Interviewer: What is the target, and where does the binder sit?

Designer: The target is a TIGR00725 family protein from Nitrosopumilaceae. The site is an exposed strand and the helix beside it, and the design is an 88-residue minibinder. All structures and binding effects discussed here are computed predictions, not measurements.

Interviewer: The target sequence is: MTKKVQILVIGHNDNGCTPTHEKIAYEIGCEVAKASCVLITGGLGGVMKAASQGAHDENGLTVGIIPQDDASFANEFCDVVIPSGMGID

The starting binder is: NNLPPPIRIIIHNVETKEDKKFAVRLAIKFAKGYKEDGFSPKDAVLAGFEVVEEYLSEEERRKFIREVAKEIGGDEEEIERYVLSKLN

Predicted structure:
Amino acid sequence: MTKKVQILVIGHNDNGCTPTHEKIAYEIGCEVAKASCVLITGGLGGVMKAASQGAHDENGLTVGIIPQDDASFANEFCDVVIPSGMGID
Amino acid sequence: NNLPPPIRIIIHNVETKEDKKFAVRLAIKFAKGYKEDGFSPKDAVLAGFEVVEEYLSEEERRKFIREVAKEIGGDEEEIERYVLSKLN
Repeated sequence: MTKKVQILVIGHNDNGCTPTHEKIAYEIGCEVAKASCVLITGGLGGVMKAASQGAHDENGLTVGIIPQDDASFANEFCDVVIPSGMGID
Repeated sequence: NNLPPPIRIIIHNVETKEDKKFAVRLAIKFAKGYKEDGFSPKDAVLAGFEVVEEYLSEEERRKFIREVAKEIGGDEEEIERYVLSKLN
């Protein structure tokens, strides 16, 4: 049974993200999945993509809540994509 | 002018003692990641503290700060003063 605890990881998109920040995000994603928790992100690149990949690599469930109204904008490691349509503002 | 942190972790639905223990473990891993990234011990501890602060009592907050500071090789008293000074 998936735990009720939800972990939201927020951070820099591709622009402004460093390899070290991606490493931290990836490892956090791995730990979230190992604990059978759902990982939630903004669903885009950089930190969000790295965390999603870490959780996905550990067979966890990932959710991307993206500002666009088209799910295709989400990174490839989101299992569930929620296009909010609220914009990037 | 402070920029937003590059990574922020928000934990929802912390209900049980076991949920709180997991949140603390995750916060410690996050702090260690900051230290490995070259951040100062006080900033690394602050990063971890912000993840769990709202779920900890005042006594638990001080314990968390000192234990993580000791683990990553920082001055416990100095780091505690610094981190607590950031509370609103």

How do they meet?

Designer: The binder's first strand pairs with the target strand through backbone hydrogen bonds to target Q6, L8 and I10. Its first helix lies against the target helix carrying I24 and I28. Each variant makes replacements in the binder and is compared with the baseline, the best design up to that point.

Interviewer: What does I7L do?

Designer: Binder I7, in the loop before the strand, rests against target H21, I24 and V47. Predicted affinity is about unchanged, so the baseline stays. Leucine keeps those partners and adds target A25, while binder F30 loses target I24. The spot seems to accept either aliphatic shape.

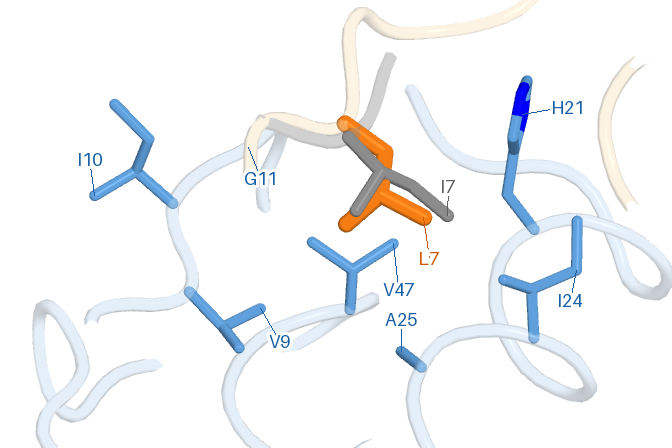
I7L near target H21, I24, A25 and V47, with the old side chain gray, the new one orange and target residues blue. Each close-up shows one of several predicted models, with close polar atoms joined by dashes; the text follows the consensus of the predictions, so the two can differ.

Interviewer: And I9Y+D19V+D37L?

Designer: Binder I9, on the strand, touches target I28. In the first helix, binder D19 forms a salt bridge with target K3 and touches V5, while binder D37 hydrogen-bonds to target T20. Predicted affinity falls sharply, and the variant is dropped. No reliable pose emerges. Crowding by tyrosine or the loss of polar partners could be responsible.

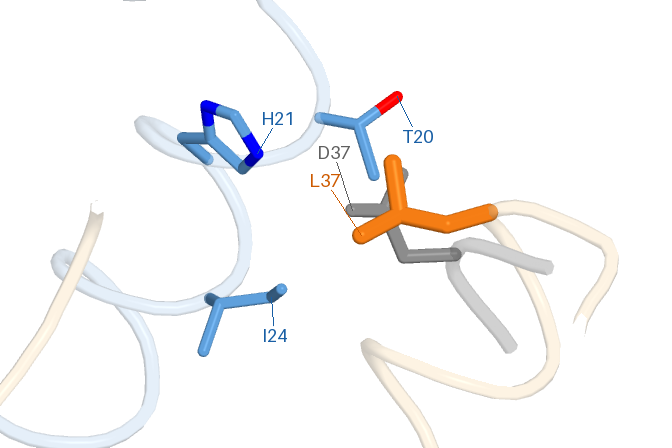
D37L beside target T20, H21 and I24.

Interviewer: What about V51A?

Designer: Binder V51, in the second helix, has no consistent contact with the target. Predicted affinity rises, and this becomes the baseline. Alanine makes no such contact either, while binder P6 loses its backbone bond to target H12 and binder I9 leaves target I28. The contacts do not explain the gain.

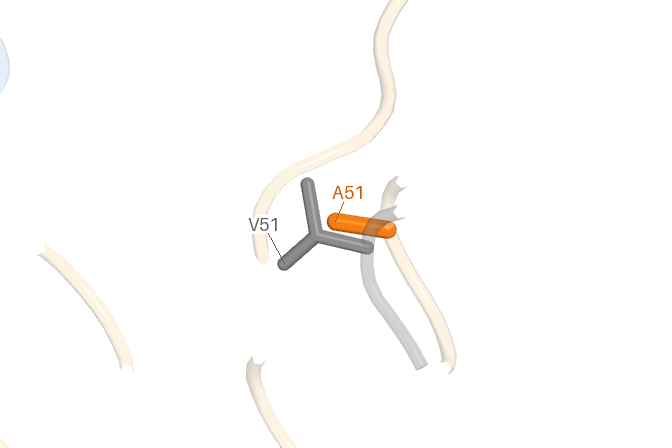
V51A, with no target residue close enough to draw.

Interviewer: How does R8K+I10P+E15Q+F22G fare?

Designer: Binder R8 and I10 make backbone bonds to target I10 and L8, respectively. Binder E15, in a loop, grazes target K4, and binder F22, in the first helix, lies against target I7, A35 and C37. There is a large fall in predicted affinity, so the baseline holds. The strand bonds at both replaced positions vanish, as does the phenylalanine's packing. Proline has no amide hydrogen for strand pairing and glycine no side chain to bury, so either may contribute.

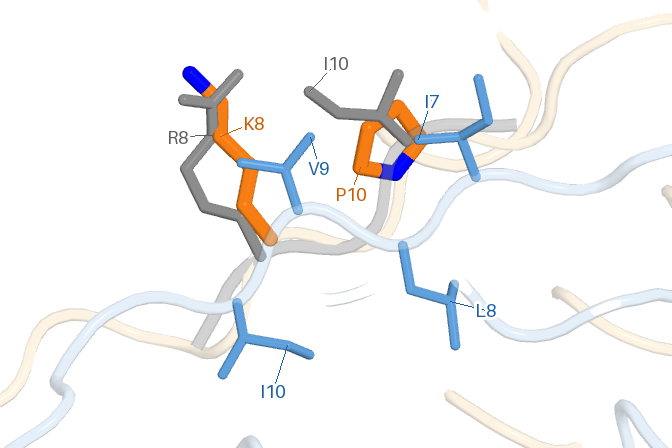
I10P and R8K opposite target I7, L8, V9 and I10.

Interviewer: What happens with E76P?

Designer: Binder E76 sits in the fourth helix, off the interface. Predicted affinity holds about level, and the replacement is not kept. Proline also stays clear of the target. A salt bridge appears between binder K29 and target E27, without evident benefit.

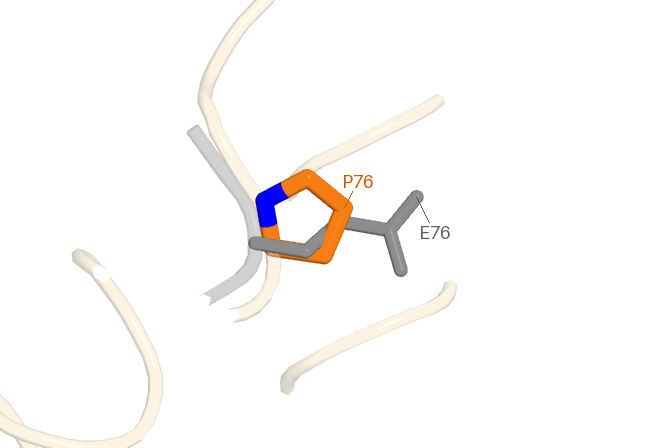
E76P, with no target residue within drawing range.

Interviewer: And I10V?

Designer: Besides its backbone bond, binder I10 leans on target L8 and I10. Predicted affinity hardly moves, leaving the baseline in place. Valine loses target I10 but keeps the bond and packing with target L8. This suggests that strand pairing matters more here than the extra reach.

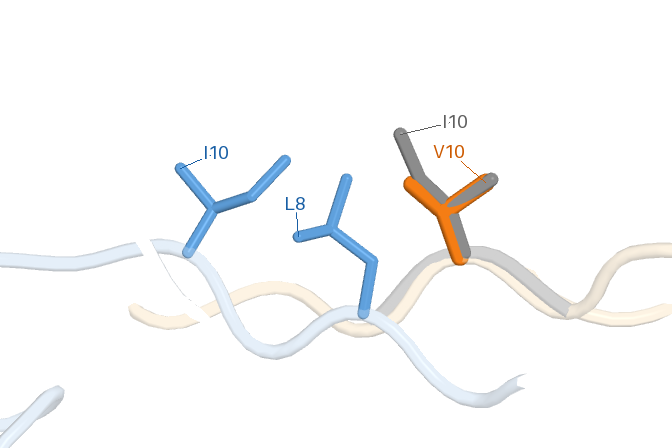
I10V against target L8 and I10.

Interviewer: What does E80L do?

Designer: Binder E80, in the fourth helix, has no regular target partner. Predicted affinity stays much the same, and so does the baseline. Leucine finds no partner either, so its hydrophobic surface probably adds nothing to the interface.

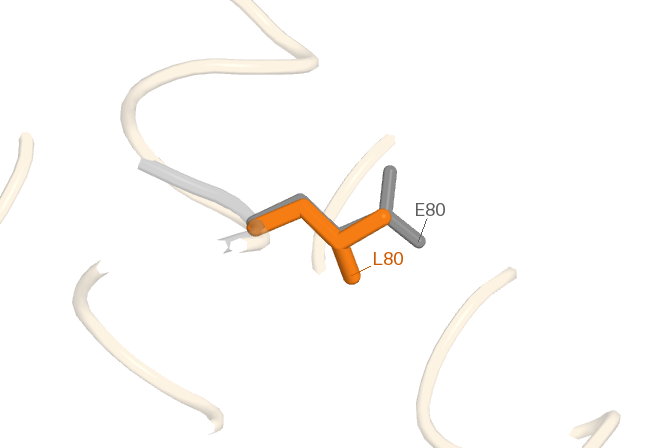
E80L, too far from the target for its residues to be drawn.

Interviewer: How about H12R+I28T+E53Q+K70R?

Designer: Binder H12, on the strand, shares a backbone bond with target Q6. The others sit in the binder's first three helices without lasting target contact. No real change in predicted affinity follows, and the set is left behind. Arginine keeps the bond, plausibly because it involves only the main chain.

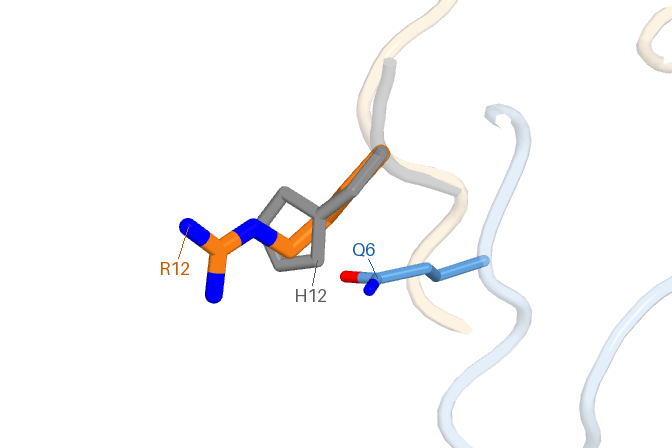
H12R next to target Q6.

Interviewer: What comes of I10K+D19Q?

Designer: Binder I10 pairs with target L8 and touches target I10, while binder D19, in this baseline, only rests on target V5. Predicted affinity rises, and both replacements are carried forward. Lysine preserves the strand contacts, probably using its aliphatic stem for packing. Glutamine keeps target V5 and hydrogen-bonds to the backbone of target K3, which its longer side chain and donor amide suit. Elsewhere, binder I9 gains target V9 and binder F22 loses target I7. Neither replacement can be credited alone.

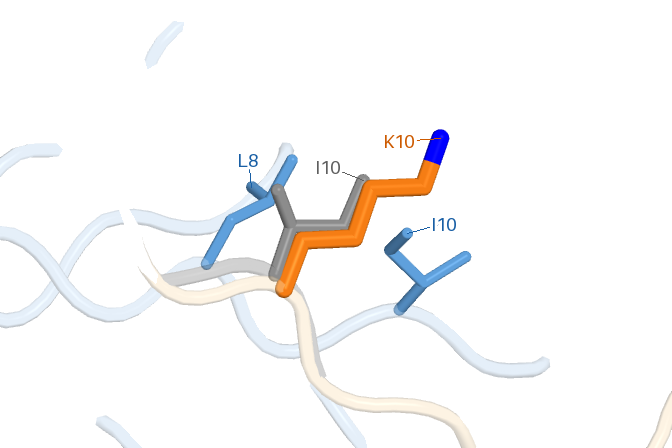
I10K against target L8 and I10.

Interviewer: And P5L+H12R+Y55H?

Designer: Binder P5, in the opening loop, brushes target H12. Binder H12 pairs with target Q6, and binder Y55, in the second helix, is off the interface. This set raises predicted affinity and becomes the baseline. Arginine retains the backbone bond, and the other new residues make no persistent contact. Salt bridges form from binder E15 to target K3 and binder D37 to target K23, though the opening loop loses some packing. The benefit may be indirect, and its source is unclear.

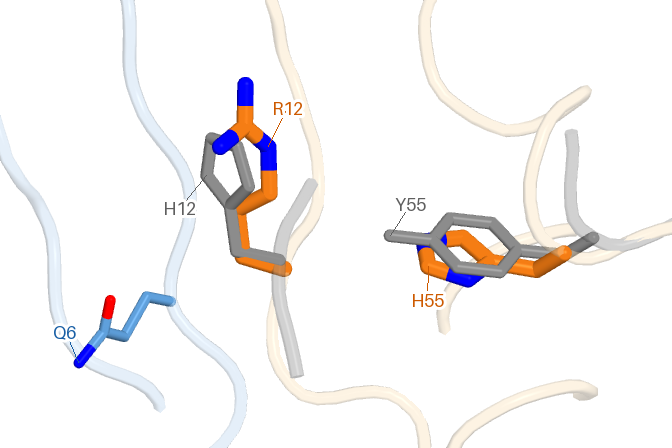
H12R and Y55H, shown with target Q6.

Interviewer: What about I7K+F30L?

Designer: Binder I7 nestles among target H21, I24 and V47, and binder F30, in the first helix, covers target I24 and I28. Predicted affinity falls steeply, and neither is kept. The binder can no longer be placed with confidence. A charge in a largely nonpolar spot and a smaller side chain nearby could both undermine the same hydrophobic patch.

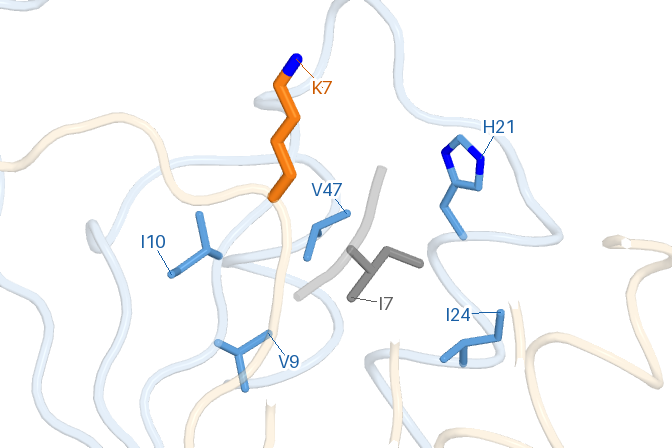
I7K, with the variant laid onto the earlier design's pose, near target H21, I24 and V47.

Interviewer: How does K86E fare?

Designer: Binder K86 lies in the fourth helix, away from the target. Predicted affinity is essentially flat, so the baseline remains. Glutamate gains no partner, and the bridge from binder E15 to target K3 disappears, suggesting that this bridge counts for little.

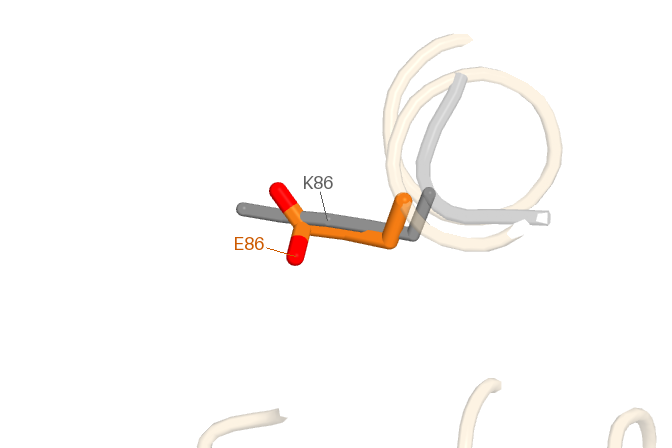
K86E, with no target residue near enough to show.

Interviewer: And F30Y+D37E?

Designer: Binder F30 covers target I24 and I28, while binder D37 touches target T20 and I24 and bridges to target K23. Predicted affinity falls a long way, and the pair is discarded. Tyrosine keeps only target I28, and glutamate keeps the packing but loses the bridge. Although both changes are conservative, an added hydroxyl or a longer acid may fit poorly against this helix.

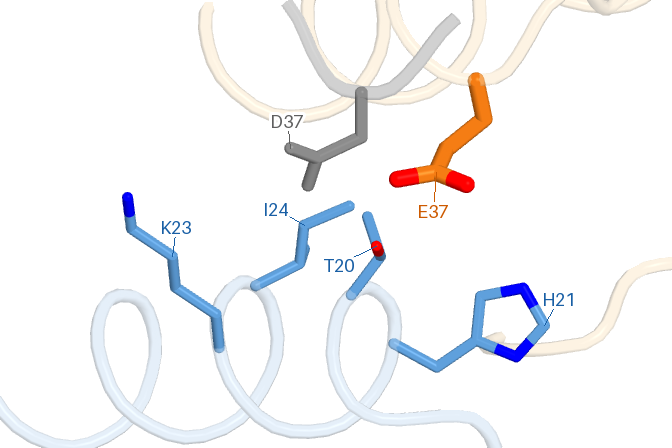
D37E beside target T20, H21, K23 and I24.

Interviewer: What happens with P6V+R8Y?

Designer: Binder P6, in the opening loop, touches target H21, and binder R8 pairs with target I10. The fall in predicted affinity is large, so the baseline stands. Valine adds target H12 and tyrosine keeps the backbone bond, but binder I7 loses target I24 and the bridges to target K3 and K23 break. Losing proline's rigidity or adding a bulky ring may disturb the neighbouring fit.

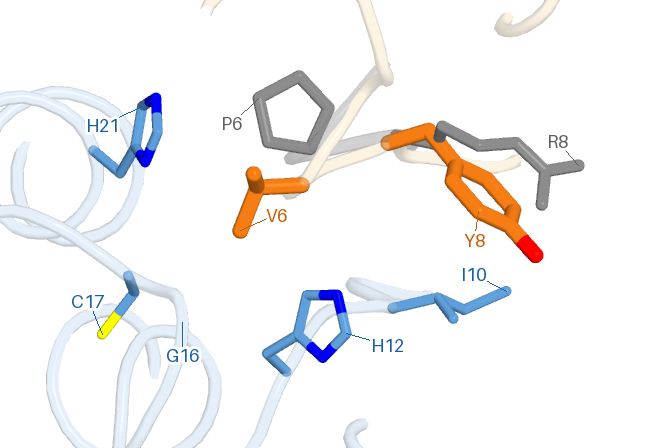
P6V and R8Y near target I10, H12 and H21.

Interviewer: How about R12S+N13W+K29Y+F30I?

Designer: Binder R12 pairs with target Q6. Binder N13, just past the strand, touches target K3 and Q6 and hydrogen-bonds to the backbone of target K4. In the first helix, binder K29 meets target E31, and binder F30 meets target I24 and I28. Predicted affinity falls heavily, and nothing is kept. Serine and tyrosine add hydrogen bonds to target Q6 and E31, respectively. However, tryptophan loses the bond to target K4, binder Q19 leaves target K3 and V5, and isoleucine only skims target I28. These losses apparently outweigh the additions.

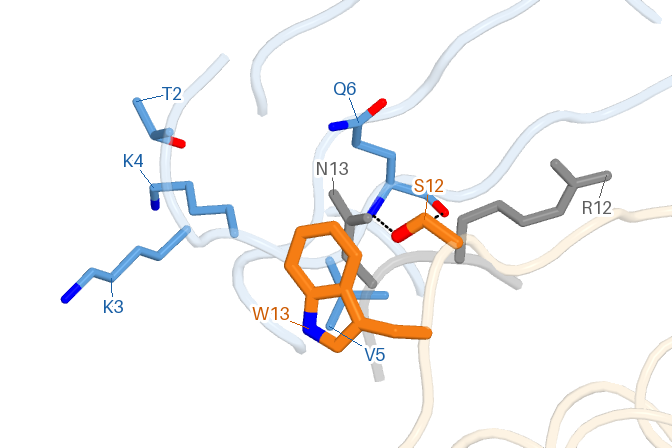
N13W and R12S along target T2 through Q6.

Interviewer: And R8Q+I11K+Q19K?

Designer: On the strand, binder R8 pairs with target I10 and binder I11 rests against target I7. Binder Q19 engages target K3 and V5. Predicted affinity falls far below the baseline, which is retained. With no trustworthy pose, the new contacts are unknown. A lysine facing the nonpolar target I7 is a plausible cause, though it is not tested alone.

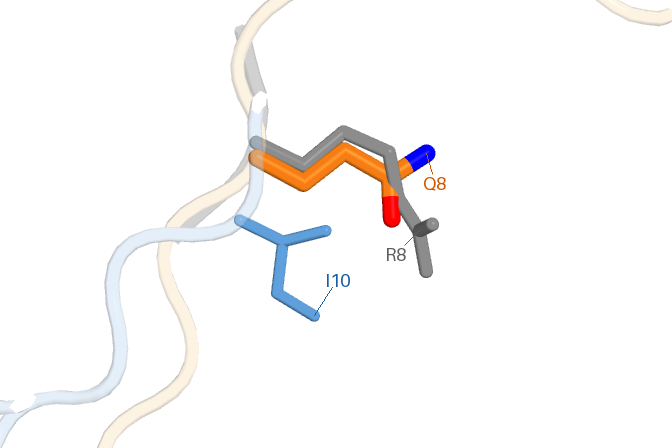
R8Q next to target I10.

Interviewer: What does N1S+I28T+P41K+F49Y do?

Designer: Binder N1 starts the chain, binder I28 is in the first helix, and binder P41 and F49 are in the second. None holds a stable target contact. Predicted affinity rises, and all four enter the baseline. The new residues also stay off the interface. Binder K10 regains packing with target L8 and binder E15 loses its bridge, which leaves the rise largely unexplained.

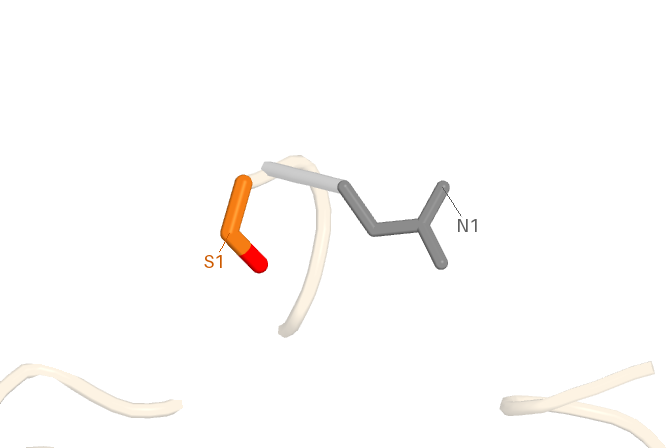
N1S, with no target residue close enough to appear.

Interviewer: What about P6R+I11E+R12Y+F30M?

Designer: Binder P6 touches target H21, and binder I11 now only grazes target V5, Q6 and I7. Binder R12 pairs with target Q6, and binder F30 covers target I24 and I28. Predicted affinity falls sharply, and the variant is set aside. The pose shifts: binder R6 now pairs with target I10, tyrosine loses target Q6, glutamate makes only glancing contact, and methionine keeps just target I28. Binder I7 also leaves its pocket. The strand seems to slip out of register, though no single replacement can be blamed.

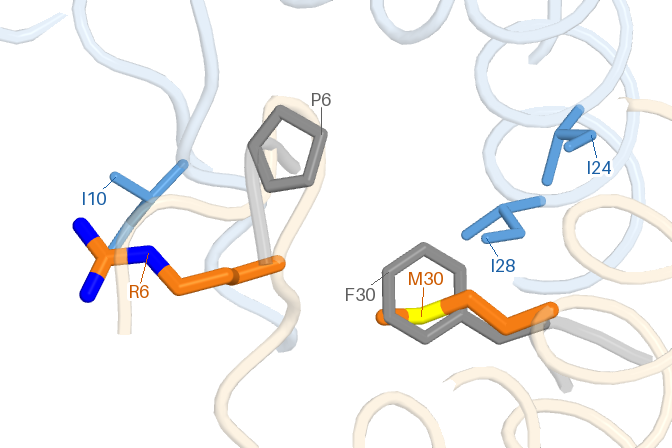
P6R and F30M, with the old binder laid onto the new pose, near target I10, I24 and I28.

Interviewer: Which design is best overall?

Designer: The one carrying N1S+P5L+I10K+H12R+D19Q+I28T+P41K+F49Y+V51A+Y55H. Its predicted affinity is far above that of the start, and its interface is modelled with confidence.

Its sequence is: SNLPLPIRIKIRNVETKEQKKFAVRLATKFAKGYKEDGFSKKDAVLAGYEAVEEHLSEEERRKFIREVAKEIGGDEEEIERYVLSKLN

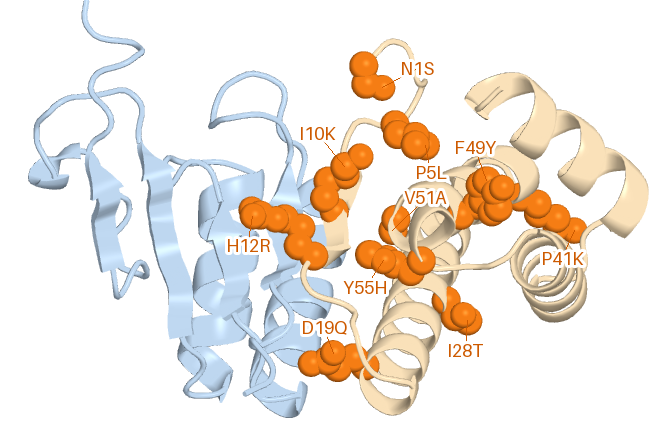
The whole final complex, with the target pale blue, the binder pale orange and side chains that differ from the start as orange spheres.

Interviewer: So what does this target want from a binder?

Designer: The predictions favor an intact paired strand, with binder positions 8, 10 and 12 bonding through their backbones to target I10, L8 and Q6. Side chains have some freedom there: position 10 accepts isoleucine, valine or lysine, and position 12 histidine or arginine.

They also favor nonpolar packing beside that strand. That means an aliphatic residue at binder position 7 against target H21, I24 and V47, binder F22 against target A35 and C37, binder L26 against target I7 and I28, and binder F30 across target I24 and I28. At the edges, the favored design uses the amides of binder N13 and Q19 to reach the target backbone, and the short acid of binder D37 to meet target K23.

They argue against proline within the strand, charges at binder positions 7 and 11, and giving up binder P6, F22, F30 or D37. Every variant replacing binder F30 has much lower predicted affinity, although all these warnings come from combined replacements. Changes away from the interface are neutral or helpful in the predictions, so they appear the safer place to explore while the strand pairing and hydrophobic patch stay intact.